# Refining a nanobody against a HicB family antitoxin

The target was a HicB family antitoxin from a type II toxin-antitoxin system of candidate-phyla bacteria. Its binding site combined strands, loops and a helical surface.

Target sequence: MTLRTQQFIEKMLGQAEYKLDDSIGEWIGWVDGFPGVYAQGEDVETVRQQLAEVLEEYLFLSFQKKQEVPGFELKILHHAEAN

Starting nanobody (VHH): QVQLVESGGGLVQAGDSLRLSCAASGRTSSDYAMGWFRQALGKEREFVAVIYVLIDKTYYTDSVKGRFTISRDNAKNTVYLQMNSLKPEDTAVYYCARLGPHWSPGGDADGPDTYWGQGTQVTVSS

Co-folded model of the target and the binder:
């Protein structure tokens, strides 16, 4: 995992929202605007760790499919791959 | 066990509307996320829309924003996809899914906690 991807994940985790849902008795965490970046767990620390894993997978799959990732600058990677 | 039954597909003309339904059995109102995906002939299955009930959020792929609306009827345990201003490019098999915690719109949604319906065909003629 590159330094840029680590910095992006930490930036996105800093934007994560958390709530304790009384109906299920668990913490919920998500990053607004990123469908699929969502987790539930017993405490905030567990949820944050799960969000980090989800974000890493999100980046990996987006890179494989050459899809844009909001807030991650792909144009530098595109030029480096030499069209 | 979770069972998902889609309905509402069919053959329509460009500009028409359709409403897809997905009835879930064996589920409570605390489901993680429910969504719609579609697969056109010769293409990979792609994300269309998702609803996260516990945080009251909906998300859409860019090509359907403003035309499609996902919604849920908690009393009937049913998720809907209202599809307006249909285009030939919307032609696909539409799948309802109950999504587990480790899915990704750009990736493989086929995680260990994901359940799929059998799909319903939507065909939009020009």

All structures and changes in binding were computed, and none was checked by experiment. Numbering runs sequentially along each chain.

Initially, the nanobody's CDR1 and CDR2 loops covered target strand residues around Y38. CDR2 and CDR3 shared the target loop containing P35 and G36, and CDR3 reached the helical Y58 and K65. Each mutant was built on and compared with the baseline, the best design so far.

## 1. G107F

With G107F in CDR3, predicted affinity rose sharply. Glycine had only grazed target L61 and K65, whereas phenylalanine packed against Y58, L61 and Q67, plausibly covering exposed hydrophobic surface. The pose also shifted: binder D31 gained a hydrogen bond to target Y38, while binder L54 and K57 lost polar links to target K19 and D32. This mutant became the baseline.

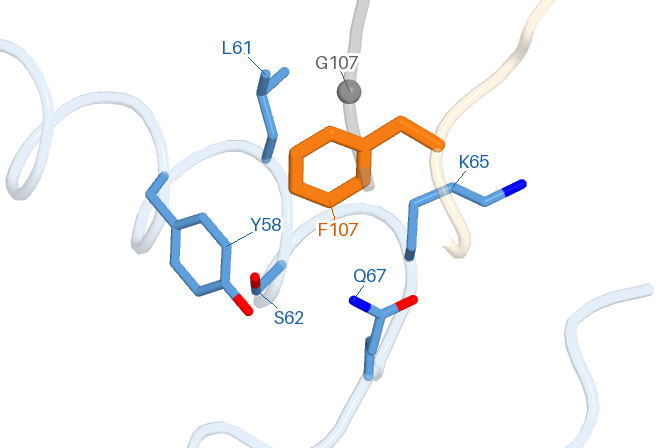
G107F beside target Y58, L61 and Q67, with the old side chain gray, the new one orange and target residues blue. Each close-up shows one of several predicted models, with close polar atoms joined by dashes; the text goes by what most predictions agree on, which may be fewer bonds.

## 2. F107R

F107R, at the same position, was expected to reduce affinity greatly. No reliable pose emerged, but charged arginine was probably a poor replacement for a ring lying against target Y58 and L61. F107 stayed.

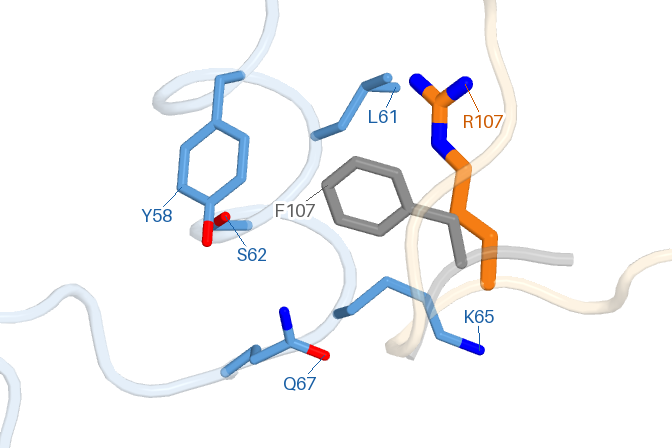
F107R laid onto the baseline pose, near target Y58, L61 and K65.

## 3. D108I

The neighboring substitution D108I made predicted affinity fall steeply. Aspartate had brushed target K65, and isoleucine packed against L61. The links to target K19 and D32 returned, but binder D31, Y52 and L54 lost contacts with target G36 or Y38. Those losses may have outweighed the gains, and the mutant was dropped.

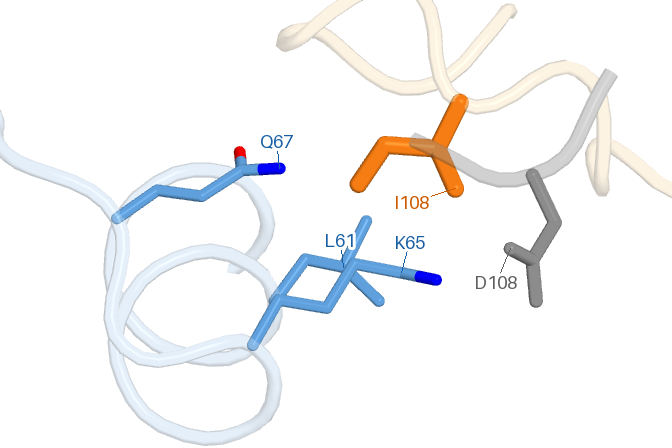
D108I with target L61, K65 and Q67.

## 4. Y52D

In CDR2, Y52D was expected to reduce affinity substantially. Tyrosine had rested against target P35, G36 and Y38 and hydrogen-bonded to the G36 backbone. The mutant could not be placed confidently; short, charged aspartate presumably filled neither role. Y52 was retained.

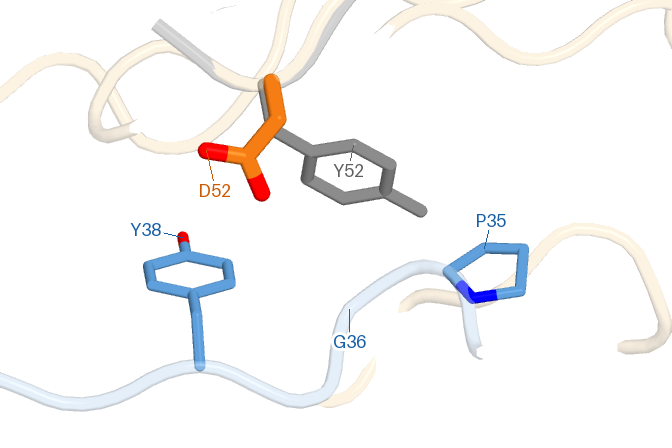
Y52D laid onto the baseline pose, beside target P35, G36 and Y38.

## 5. Y59L

Predicted affinity fell markedly with Y59L, also in CDR2. Tyrosine had lain against target P35, while leucine left the pose uncertain. Flat aromatic rings stack well on proline, which branched leucine may have been unable to imitate. The baseline stood.

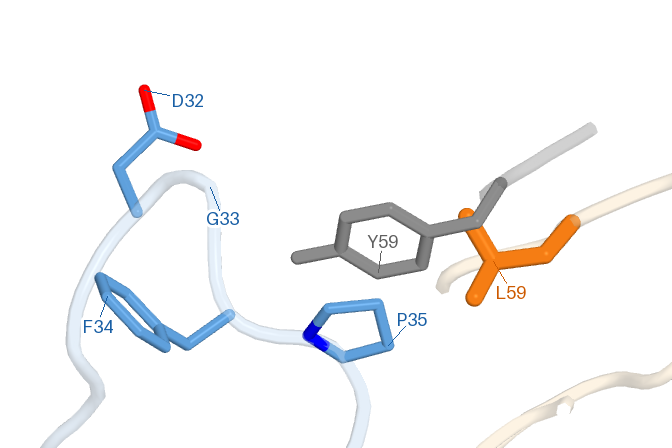
Y59L next to target D32, G33, F34 and P35.

## 6. Y52V and S104L

Pairing Y52V in CDR2 with S104L in CDR3 lowered predicted affinity greatly. Besides removing the tyrosine at target G36, it replaced a serine that touched target P35 and Y58 and hydrogen-bonded to the P35 backbone. No dependable pose resulted, and the two effects could not be separated. Neither substitution was kept.

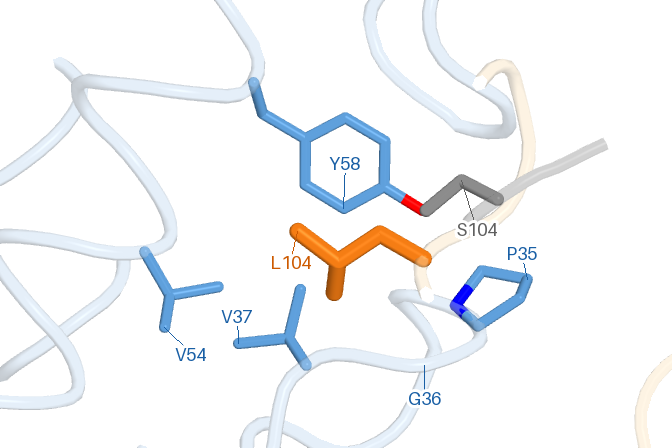
S104L among target P35, G36, V54 and Y58.

## 7. H102F and S104L

Together, H102F and S104L in CDR3 were expected to reduce affinity sharply. Histidine had hydrogen-bonded to the target G36 backbone and packed against Y38 and V54; phenylalanine, whose ring lacks polar atoms, held no stable contact. Leucine met target G36 and Y58 without serine's hydrogen bond, and binder D31 and P101 lost their bonds to target Y38. Disrupting this polar network was a likely cost, and the pair was discarded.

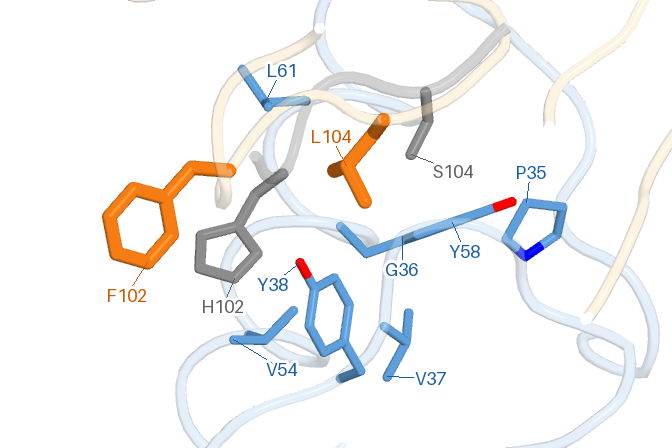
H102F and S104L with target G36, Y38, V54 and Y58.

## 8. P105A and G106S

The CDR3 substitutions P105A and G106S brought a large fall in predicted affinity. Proline's packing against target P35 dwindled to a light touch, and position 106 moved from skimming target K65 and Q67 to skimming E57 and L61. The pose shifted, and binder Y52 lost its packing against target P35 and G36. Rigid proline and flexible glycine may have shaped CDR3 together, and both stayed.

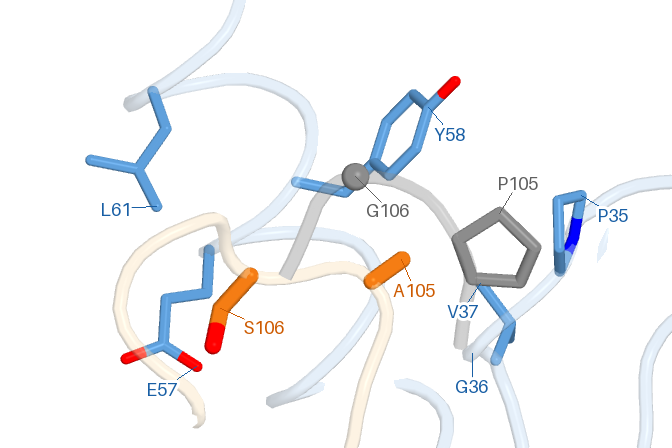
P105A and G106S near target P35, E57 and L61, with the old binder laid onto the new pose.

## 9. Y52H

Back in CDR2, Y52H was expected to reduce affinity considerably, and it was not kept. There was no trustworthy pose. Although aromatic and able to hydrogen-bond, histidine was perhaps too small to span target P35, G36 and Y38 as tyrosine had.

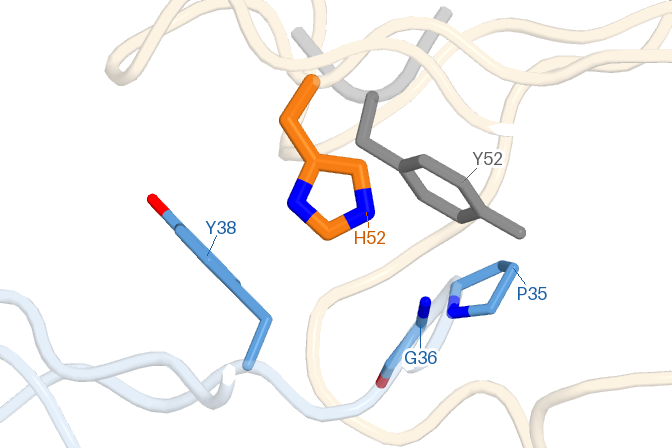
Y52H beside target P35, G36 and Y38.

## 10. G106L

With G106L in CDR3, predicted affinity fell far below the baseline. Glycine's faint contacts with target K65 and Q67 did not explain this, and the mutant's pose was uncertain. The loop may have needed glycine's small size or backbone freedom. G106 remained.

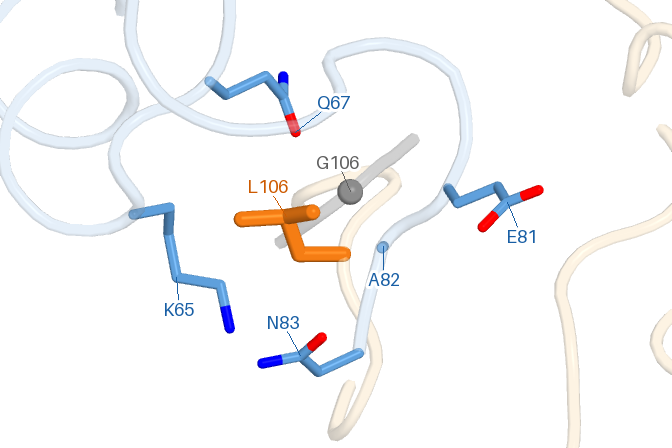
G106L laid onto the baseline pose, near target K65 and Q67.

## 11. D31N and Y59F

Combining D31N in CDR1 with Y59F in CDR2 was expected to enhance affinity. Asparagine preserved the hydrogen bond to target Y38 without aspartate's charge. Phenylalanine kept a ring against target P35 and added contact with G33. Shedding a charge or a hydroxyl may have eased burial, but neither substitution was tested alone. Both entered the baseline.

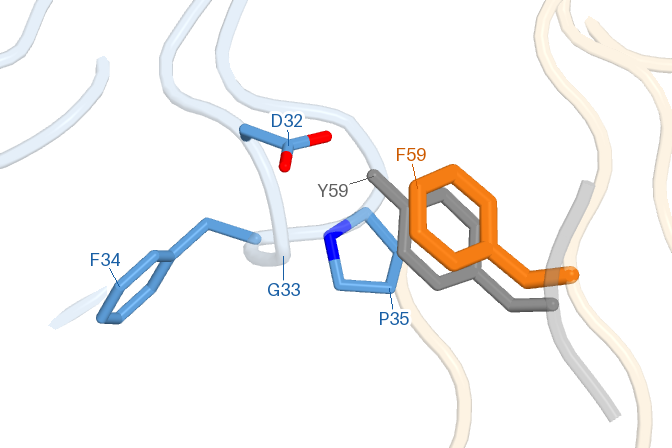
Y59F alongside target G33, F34 and P35.

## 12. S104F

Predicted affinity fell steeply with S104F in CDR3. Phenylalanine packed against target G36 and Y58 but gave up serine's hydrogen bond to P35. Binder F107 lost target Y58 while gaining K65 and Q67, and binder P105 lost its backbone bond to Q67. The two phenylalanines may have competed for space. The baseline was unchanged.

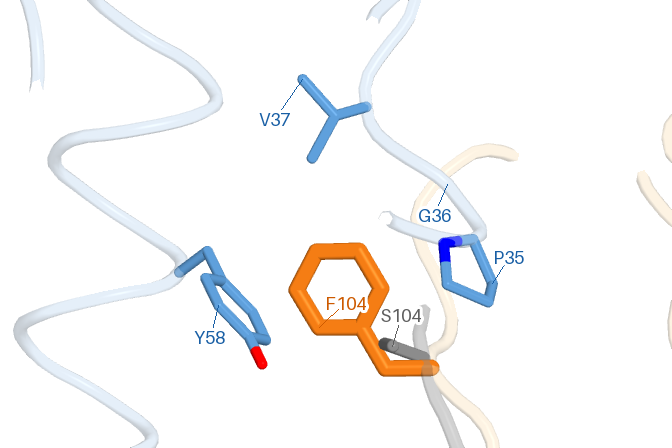
S104F with target P35, G36 and Y58.

## 13. F59Y and S104F

S104F combined with the CDR2 reversion F59Y was expected to reduce affinity greatly. Tyrosine kept target P35 but lost G33. Binder F104 reached target G36, V54, Y58 and L61, and binder F107 gained S62 and K65, yet the hydrogen bonds to target P35 and Q67 were again missing. Broader packing apparently did not compensate, and the mutant was set aside.

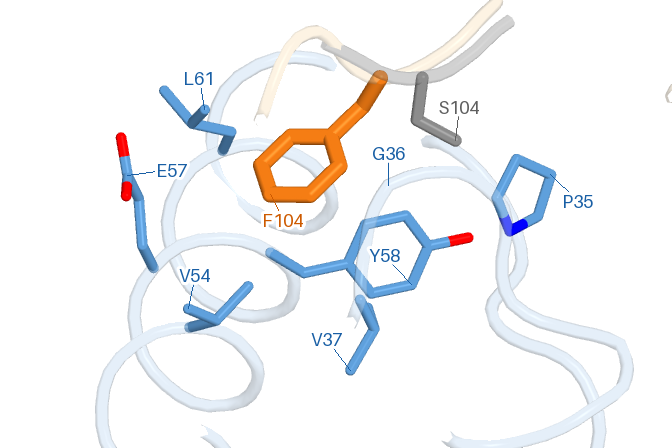
S104F among target G36, V54, Y58 and L61.

## 14. S104F and F107L

When S104F was paired with F107L in CDR3, predicted affinity rose. F104 lacked serine's hydrogen bond but packed against target P35, Y58 and L61. Position 107 exchanged target Y58 for K65 while keeping L61. Binder P105 retained its bond to target Q67, and binder F59 gained target F34.

Because S104F alone had lowered predicted affinity, F107L made the difference in this setting, probably by leaving room for the new ring. Its effect without F104 was untested. The pair was carried forward.

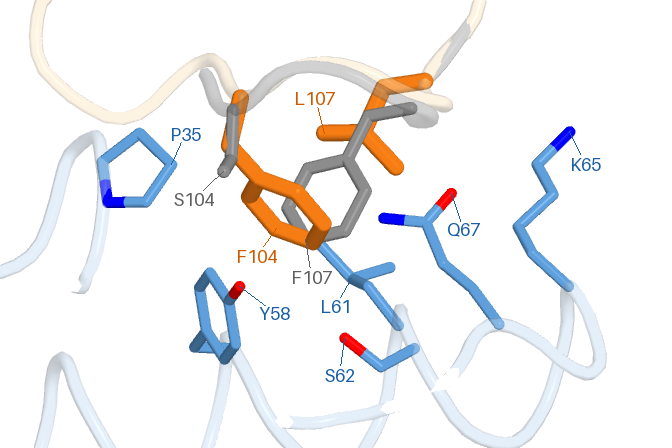
S104F and F107L with target P35, Y58, L61 and K65.

## 15. F104R and G106D

F104R with G106D, both in CDR3, was expected to reduce affinity substantially. Arginine formed a salt bridge with target E57 and kept Y58, but lost P35 and L61. Aspartate made a backbone hydrogen bond to target K65, which glycine had only brushed. Binder H102 lost target V54, and binder P105 its bond to Q67. The new polar contacts seemingly could not repay these losses, so the baseline held.

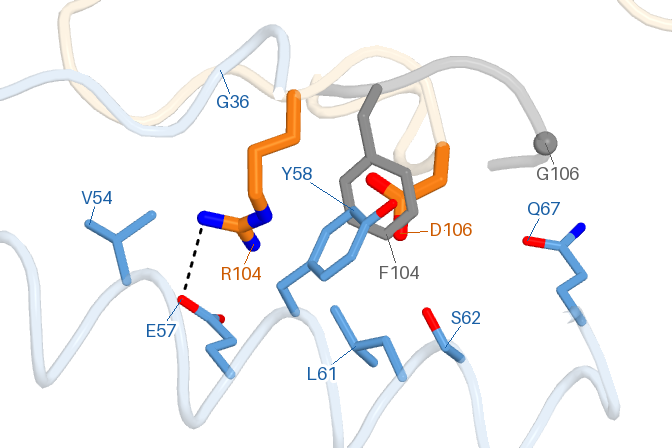
F104R and G106D near target E57, Y58, L61 and Q67.

## 16. Y52N

With Y52N in CDR2, predicted affinity fell sharply, and no convincing pose emerged. Asparagine is neutral, so charge alone was unlikely to explain the losses at this position. Every replacement tried was smaller than tyrosine and probably lacked its reach across target P35, G36 and Y38. Y52 stayed.

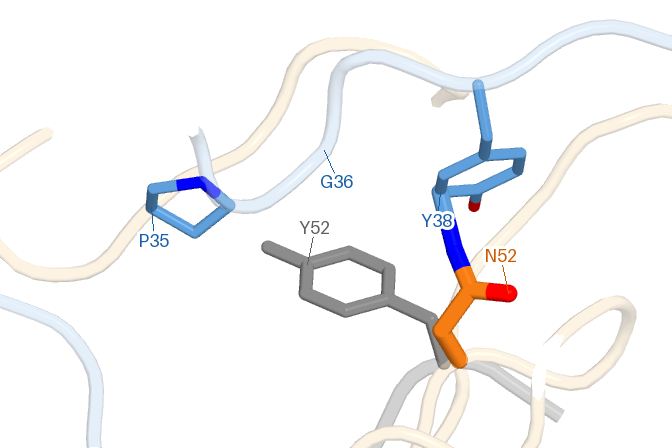
Y52N next to target P35, G36 and Y38.

## What this target wants from a binder

Mutant 14 was the best design overall. It carried D31N, Y59F, S104F and G107L relative to the start, and its predicted affinity was far higher.

Final sequence: QVQLVESGGGLVQAGDSLRLSCAASGRTSSNYAMGWFRQALGKEREFVAVIYVLIDKTFYTDSVKGRFTISRDNAKNTVYLQMNSLKPEDTAVYYCARLGPHWFPGLDADGPDTYWGQGTQVTVSS

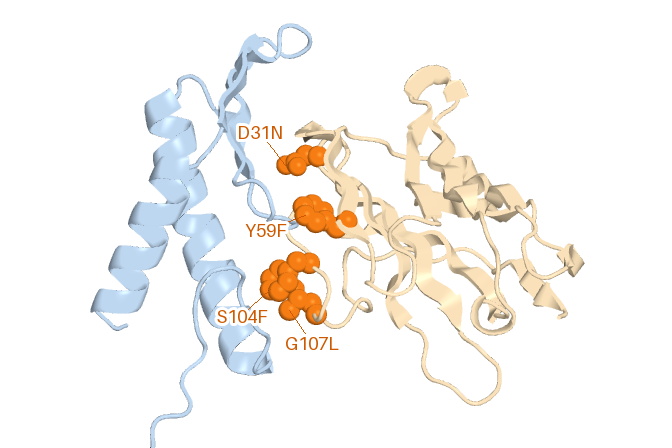
The final complex, with the target pale blue, the binder pale orange and side chains that differ from the start as orange spheres.

The predictions favored aromatic packing and hydrogen bonds around target P35, G36 and Y38. On the binder, that meant tyrosine at 52 and an aromatic ring at 59, supported by hydrogen bonds from N31, H102 and the P101 backbone. Binder L54, I55 and K57 covered the target strands but were never varied.

At target Y58 and L61, the models preferred a single large hydrophobic ring, best supplied by binder F104 with the smaller L107 beside it and P105 and G106 intact between them. They disfavored smaller residues at 52, leucine at 59, phenylalanine at both 104 and 107, and mutants that brought charge onto this hydrophobic patch.